Designing a nanobody against an HxlR-type helix-turn-helix protein

A phenylalanine sits on a helix of the target, a bacterial HTH hxlR-type domain-containing protein, in a site that also offers several arginines and a proline-rich loop. Every structure and change in binding described here is a computer prediction, and none has been measured.

The target sequence is: MKPIPGRSETCNAMADILNRIGDKWSVMIVGYLGKKTMRFNELRHTIGGISQRMLTLTLRNLERDGLVTRTVYPEIPPRVEYQLTPLGQSLQGPISSLWAWAEEHQGEVQSARLEYDGLHDDATDQHPPERRYAGAAR

The starting nanobody, numbered sequentially rather than by an antibody scheme, is: ELQLVESGGGLVQAGGSLTVSCAASGFDLDFYPSGWSRQAPGKERELVAYIDFNDNPFYEDTVKGRFTISRDNAKNTLYLQMNSLKPEDTAMYYCARLDDDDNEVSYWGQGTQVTVSG

The predicted pose of the binder on its target:
């Protein structure tokens, strides 16, 4: 039986796109750039908690995926600005919907998490099953 | 323990060539814009070459076509190859790391002297 190349390539392409949507730094960058064109330091400070290394990596990936455009004005040192491409703009709807879901349901998710951790914390204090919960006691 | 250590400066005749280098430690050059500034006696320090984190080079007008900035990320080293040197290129050359795309340098090396005679 030979492989089905079109299926494998399609799954890989979908996985790459979903990785962008699932990456919190990419989502935040696309969200902020949807509001206005921004410079590197403006993005870093607005997002907060992102390292320069991580912002560099994320912007490179977004540019490589055609979601972000990097514009260089020739000075020394050059002024560099980032903005969404039309493709990147098209992600605003899906991202906004996911963000709205998260904002609306964060309390429910947190309550469920606390209930789960409470059941496993009780078991962890008396923790007979071991292997599966080695990291859970952290 | 961030360090920038320049080397390769010296005395060279006008029309000659020289390469200065800057070994970085404590951080990865690949993730920061970097550049070379120079300061002649009695003059302000000026950025003459800049390379962004995508390896795109930029040059001050008086060195364009003569100087080439590059870096070797595997060696974590920044280079400035200077050709067709002129006496007015005589200066202390400083390696610089920039933390962002502003005009502010976040870290300097100690400098290496380039003297062009003739």

In the binder, CDR1's Asp28 forms a salt bridge with target Arg53, and CDR2's Tyr50 lies against Ile76, Pro77 and Pro78 of the target loop. What do D28R and Y50W do? They are predicted to weaken binding, and the starting design remains the running best. No reliable structure emerges, though an arginine facing Arg53 could be repelled.

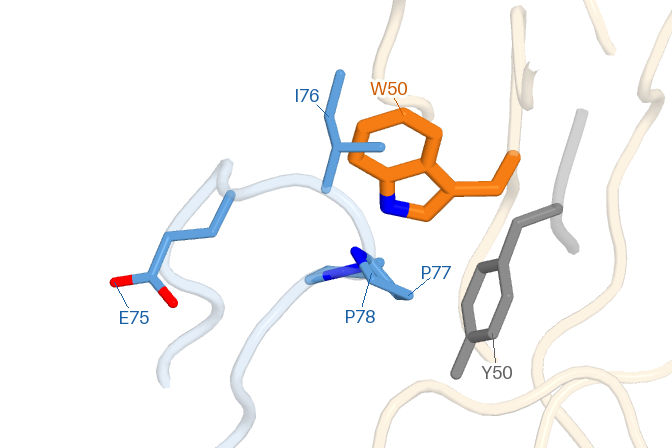
Y50W beside target Ile76, Pro77 and Pro78, with the old side chain gray, the new one orange and target residues blue. Here and below, any dashes link polar atoms that lie close in one sampled model; the text follows the consensus of the predictions, so the two can differ.

In CDR2, Phe53 touches target Phe40 and Thr56 and makes a backbone hydrogen bond to Arg60, while binder Phe58 rests on target Val72 and Pro78. How do F53Y and F58T fare? Predicted binding is essentially unchanged, and neither is kept. The tyrosine meets target Thr56 and Arg60 and hydrogen-bonds to Tyr82, and the threonine touches Pro74 and Pro78. Gains and losses may cancel.

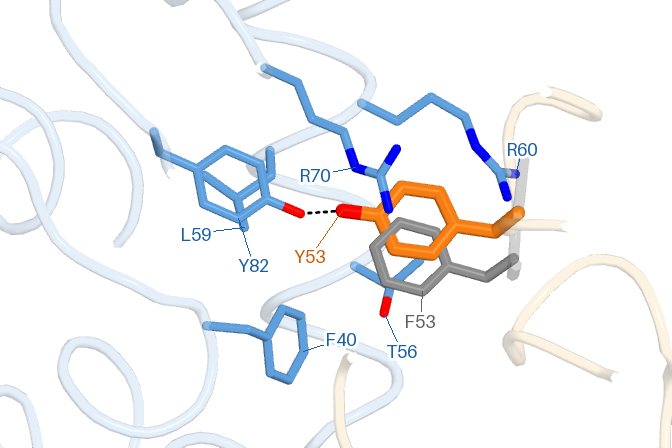
F53Y near target Phe40, Thr56, Arg60 and Tyr82.

What if Y50R and F58Y alter both binder rings that rest on the target's proline-rich loop? The design is inferior by the score and is dropped. Its placement is uncertain, but a charged arginine may suit this nonpolar surface less than a ring does.

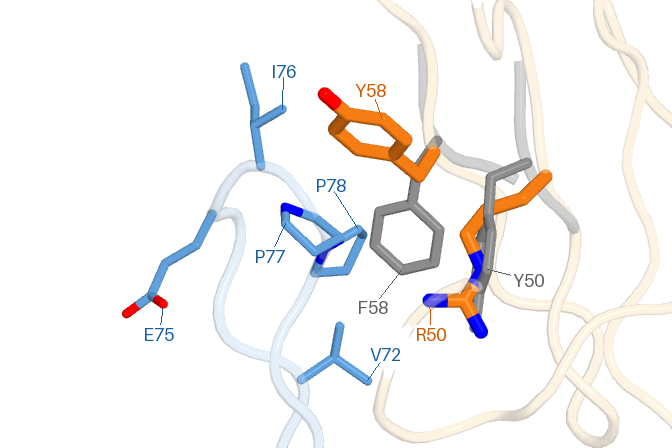
Y50R and F58Y beside target Val72, Ile76, Pro77 and Pro78.

Binder Phe31, in CDR1, contacts target Arg53, Thr56 and Leu57, and CDR3's Asp99 makes a backbone hydrogen bond to target Gln52. What follows from F31I and D99Y? Predicted binding is greatly improved, and this becomes the running best. The isoleucine touches only target Arg53, but the tyrosine spreads across Phe40, Asn41, Arg44 and Gln52. Binder Tyr32 gains contact with target Arg53, and binder Phe53 with the Arg60 and Arg70 patch, while binder Asp28 and Asp30 lose their salt bridges. A broad ring covering the helical surface plausibly explains the gain, although neither mutation is tested alone.

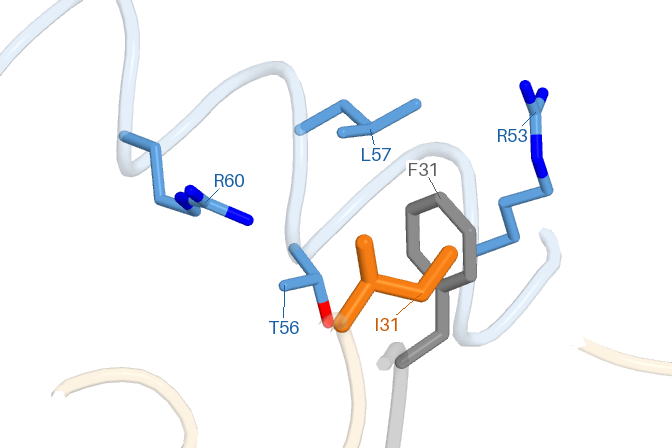
F31I near target Arg53, Thr56 and Leu57.

Binder Phe58 now touches target Val72, Pro74 and Pro78, while CDR3's Asp101 pairs with target Arg39 and hydrogen-bonds to the Asn41 backbone. Where do F58Y and D101Y lead? The pair is computed to be strongly unfavorable and is discarded. There is no dependable structure, but tyrosine cannot replace a salt bridge, which may be the cost.

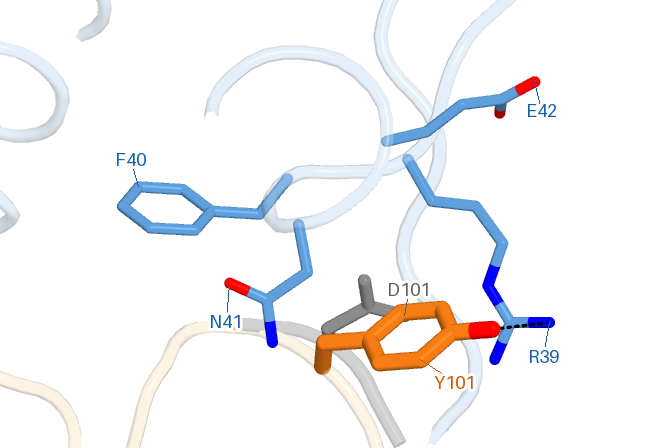
D101Y near target Arg39, Phe40 and Asn41.

Binder Asp100 lies against target Phe40 and Val80, forms a salt bridge with Arg70 and hydrogen-bonds to Tyr82. What happens when D100N neutralizes it and D101E lengthens the acid facing target Arg39? Predicted binding is sharply reduced, so the running best stands. The asparagine touches target Phe40 and bonds to Asn41, while the glutamate leaves Arg39 for Arg70, Val80 and Tyr82. One acid apparently cannot serve both arginines.

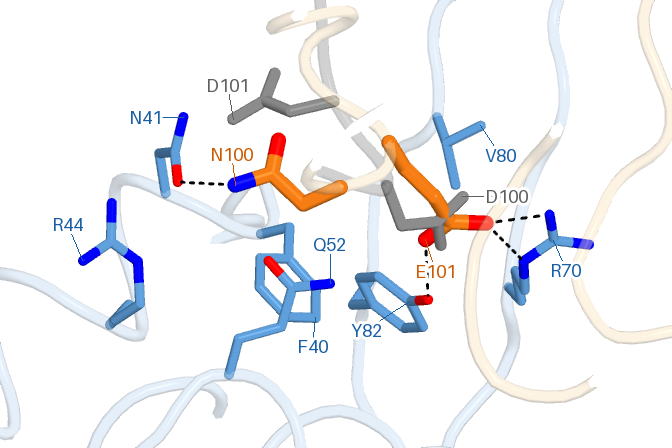
D100N and D101E among target Phe40, Asn41, Arg70, Val80 and Tyr82.

And if D100N comes instead with F53Y, at the binder ring touching target Thr56, Arg60 and Arg70? This design is far inferior by the score. The tyrosine keeps those contacts and adds hydrogen bonds to target Arg70 and Tyr82, but the asparagine retains only Phe40, and binder Glu104 loses its salt bridge to target Arg44. Since F53Y earlier belongs to a neutral pair, the missing charge is the likelier cause.

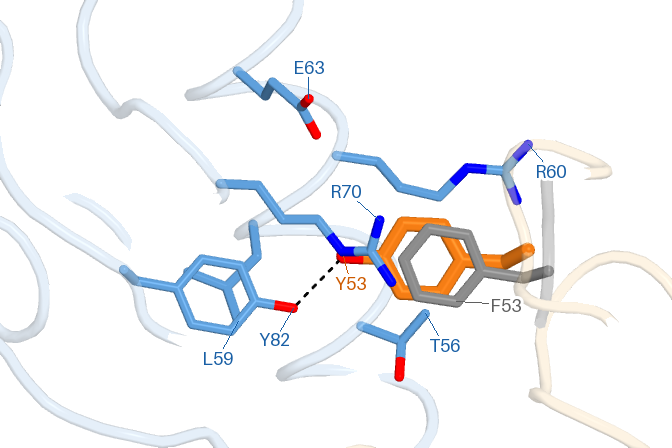
F53Y near target Thr56, Arg60, Arg70 and Tyr82.

Binder Tyr32 leans on target Gln52 and Arg53, and binder Phe53 on target Thr56, Arg60 and Arg70. What do Y32W and F53R bring? They are predicted to be highly deleterious and are left behind. The complex cannot be modelled with confidence, though repulsion between the new arginine and the target's own is a reasonable guess.

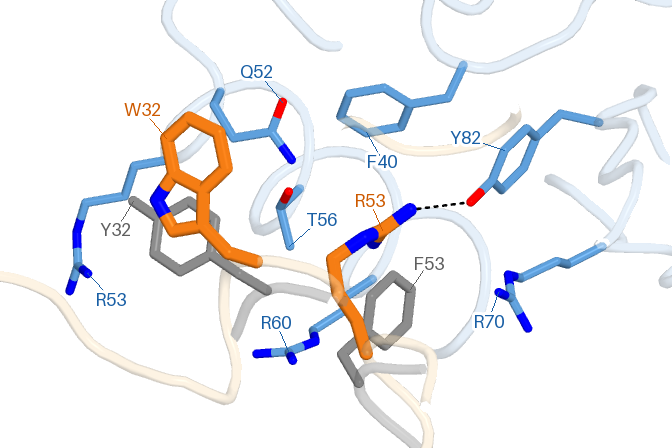
Y32W and F53R near target Gln52, Arg53, Arg60 and Arg70.

Binder Tyr32 borders target Arg53, and binder Tyr99 covers the patch around target Phe40 and Arg44. How does making both acidic, with Y32D and Y99D, turn out? It is predicted to weaken binding greatly, and both tyrosines stay. Binder Asp32 only grazes target Gln52 and Thr56, while binder Asp99 touches target Phe40 and bonds to Asn41. Neither forms a salt bridge, so ring contact seems to be surrendered for little return.

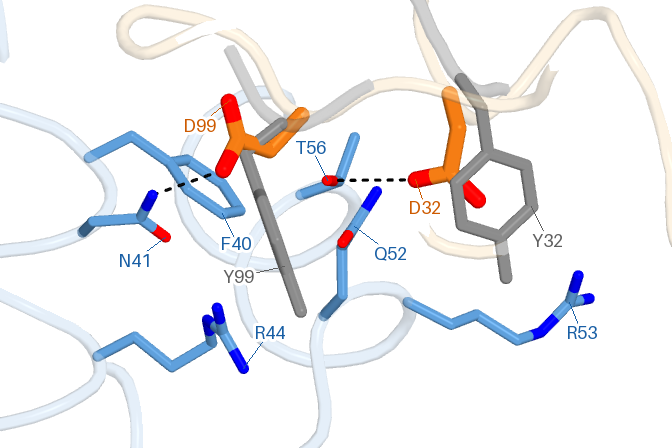
Y32D and Y99D among target Phe40, Asn41, Arg44, Gln52 and Arg53.

Binder Asp52 and Asp100 both form salt bridges with target Arg70. What is the effect of the hydrophobic mutations D52W and D100L? The result is computed to be very unfavorable and is not kept. No trustworthy arrangement is found, but Arg70 would presumably be left without its acidic partners.

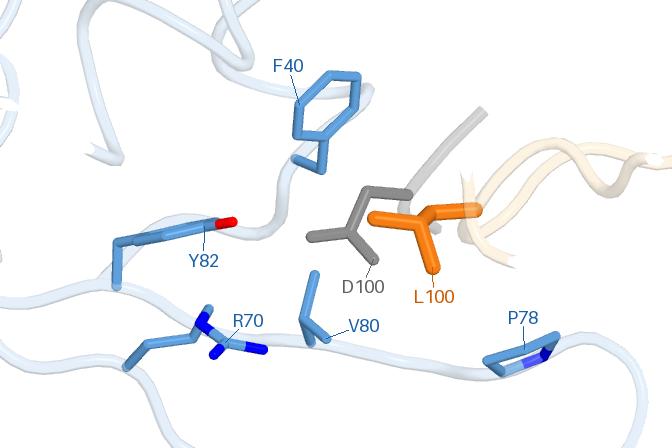
D100L near target Phe40, Arg70, Val80 and Tyr82.

Binder Tyr50 sits on target Pro77 and Pro78, and CDR3's Arg97 hydrogen-bonds to target Gln52. What about Y50D and R97L? Predicted binding is much reduced, and the running best holds. The new contacts are uncertain, though a small, charged aspartate is probably a poor cover for prolines.

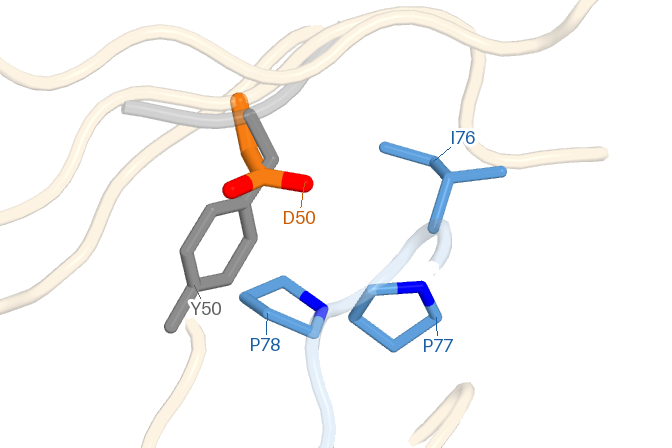
Y50D, laid onto the earlier design's pose, beside target Ile76, Pro77 and Pro78.

CDR2's Asn54 only brushes target Arg70, the arginine with which binder Asp100 pairs. What comes of N54D and D100E? They are predicted to strengthen binding, and both enter the running best. The new aspartate forms a salt bridge with target Arg60. The glutamate preserves the contacts with target Phe40, Arg70, Val80 and Tyr82, and now also lies against Tyr82. Binder Asp101 shifts from target Asn41 toward Phe40 and Val80, and binder Arg97 loses its hydrogen bond. The added charge, the longer reach or both may be responsible.

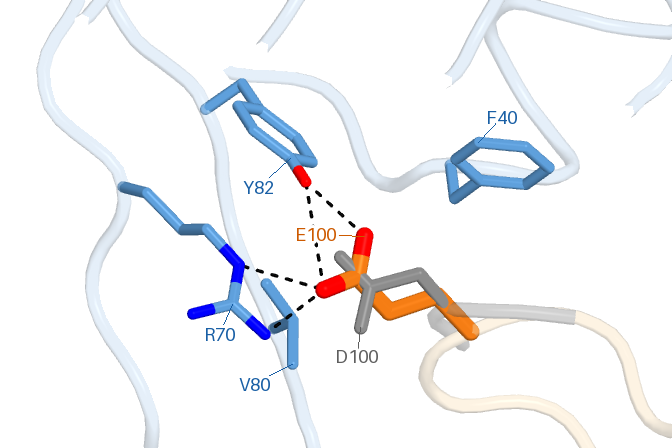
D100E near target Phe40, Arg70, Val80 and Tyr82.

Binder Phe53 now touches target Thr56 and Arg60, while binder Asp101 pairs with target Arg39 and nestles against Phe40, Arg79 and Val80. How do F53W and D101W compare? The design is far inferior by the score and is set aside. Without a reliable structure, crowding by the tryptophans and loss of the salt bridge are only possible explanations.

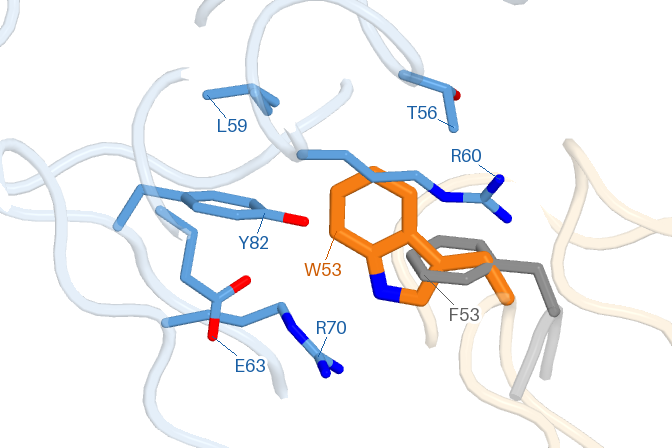
F53W near target Thr56, Arg60, Arg70 and Tyr82.

Binder Tyr32 contacts target Gln52, and binder Tyr50 spans target Ile76, Pro77 and Pro78. What do Y32R and Y50R do here? They are predicted to be severely deleterious, and neither is retained. The binder cannot be placed with certainty, but exchanging rings for positive charges probably sits badly with an arginine-rich site.

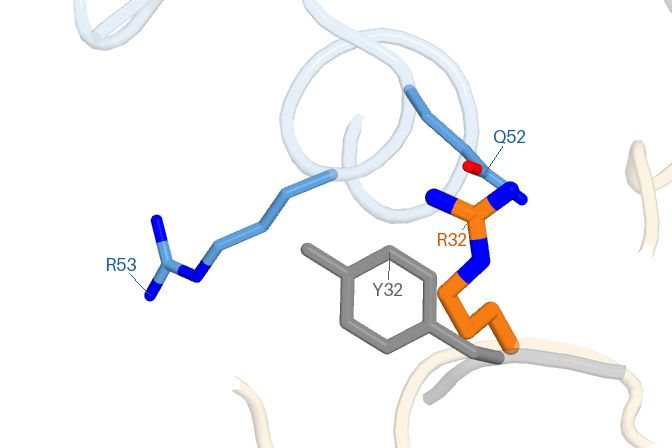
Y32R, laid onto the earlier design's pose, beside target Gln52 and Arg53.

In CDR3, Asp102 hydrogen-bonds to target Asn41, and its neighbor Asn103 touches target Pro77. What results from D102E and N103T? Predicted binding is reduced, and the running best stays. Both new side chains touch the same partners, but the hydrogen bond to Asn41 disappears. Binder Tyr99 also loses contact with target Phe40, and binder Asp101 its bond to that residue's backbone, suggesting that the loop is disturbed.

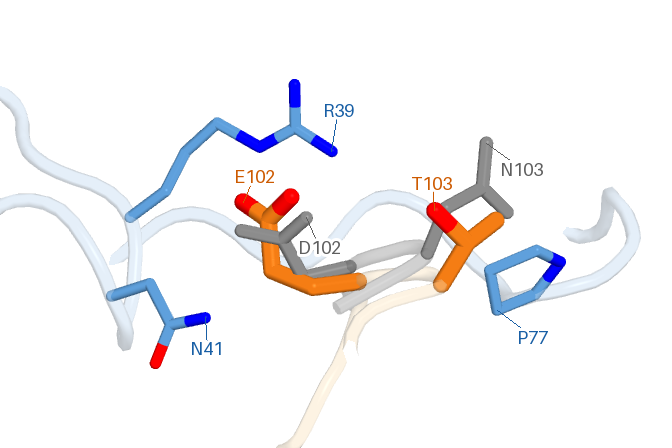
D102E and N103T near target Arg39, Asn41 and Pro77.

The best design overall carries F31I, N54D, D99Y and D100E. It is far superior to the start by the score, and its interface is modelled with moderate confidence.

Its sequence is: ELQLVESGGGLVQAGGSLTVSCAASGFDLDIYPSGWSRQAPGKERELVAYIDFDDNPFYEDTVKGRFTISRDNAKNTLYLQMNSLKPEDTAMYYCARLYEDDNEVSYWGQGTQVTVSG

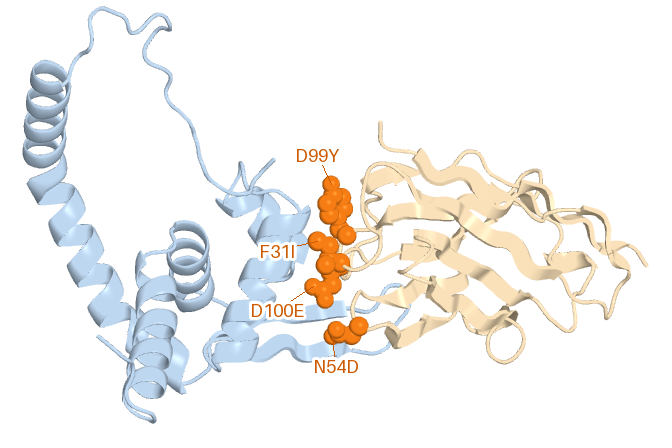
The final complex, with the target pale blue, the binder pale orange and side chains that differ from the start as orange spheres.

The predictions favor a binder that meets this target's arginines with acids: Asp52 and Glu100 at target Arg70, Asp54 at target Arg60, Asp101 at target Arg39 and Glu104 at target Arg44. They also favor aromatic rings, with binder Tyr99 over target Phe40 and Arg44, Tyr32 by target Gln52, Phe53 on target Thr56 and Arg60, and Tyr50 and Phe58 along the proline-rich loop. Binder Asp102 adds a hydrogen bond to target Asn41, and isoleucine suffices at binder position 31. Because the mutations come in pairs, each preference is an inference. On that basis, the predictions argue against adding arginines, trading the contact tyrosines for charged residues, introducing bulky tryptophans, and removing the negative charge at binder position 100 or 101.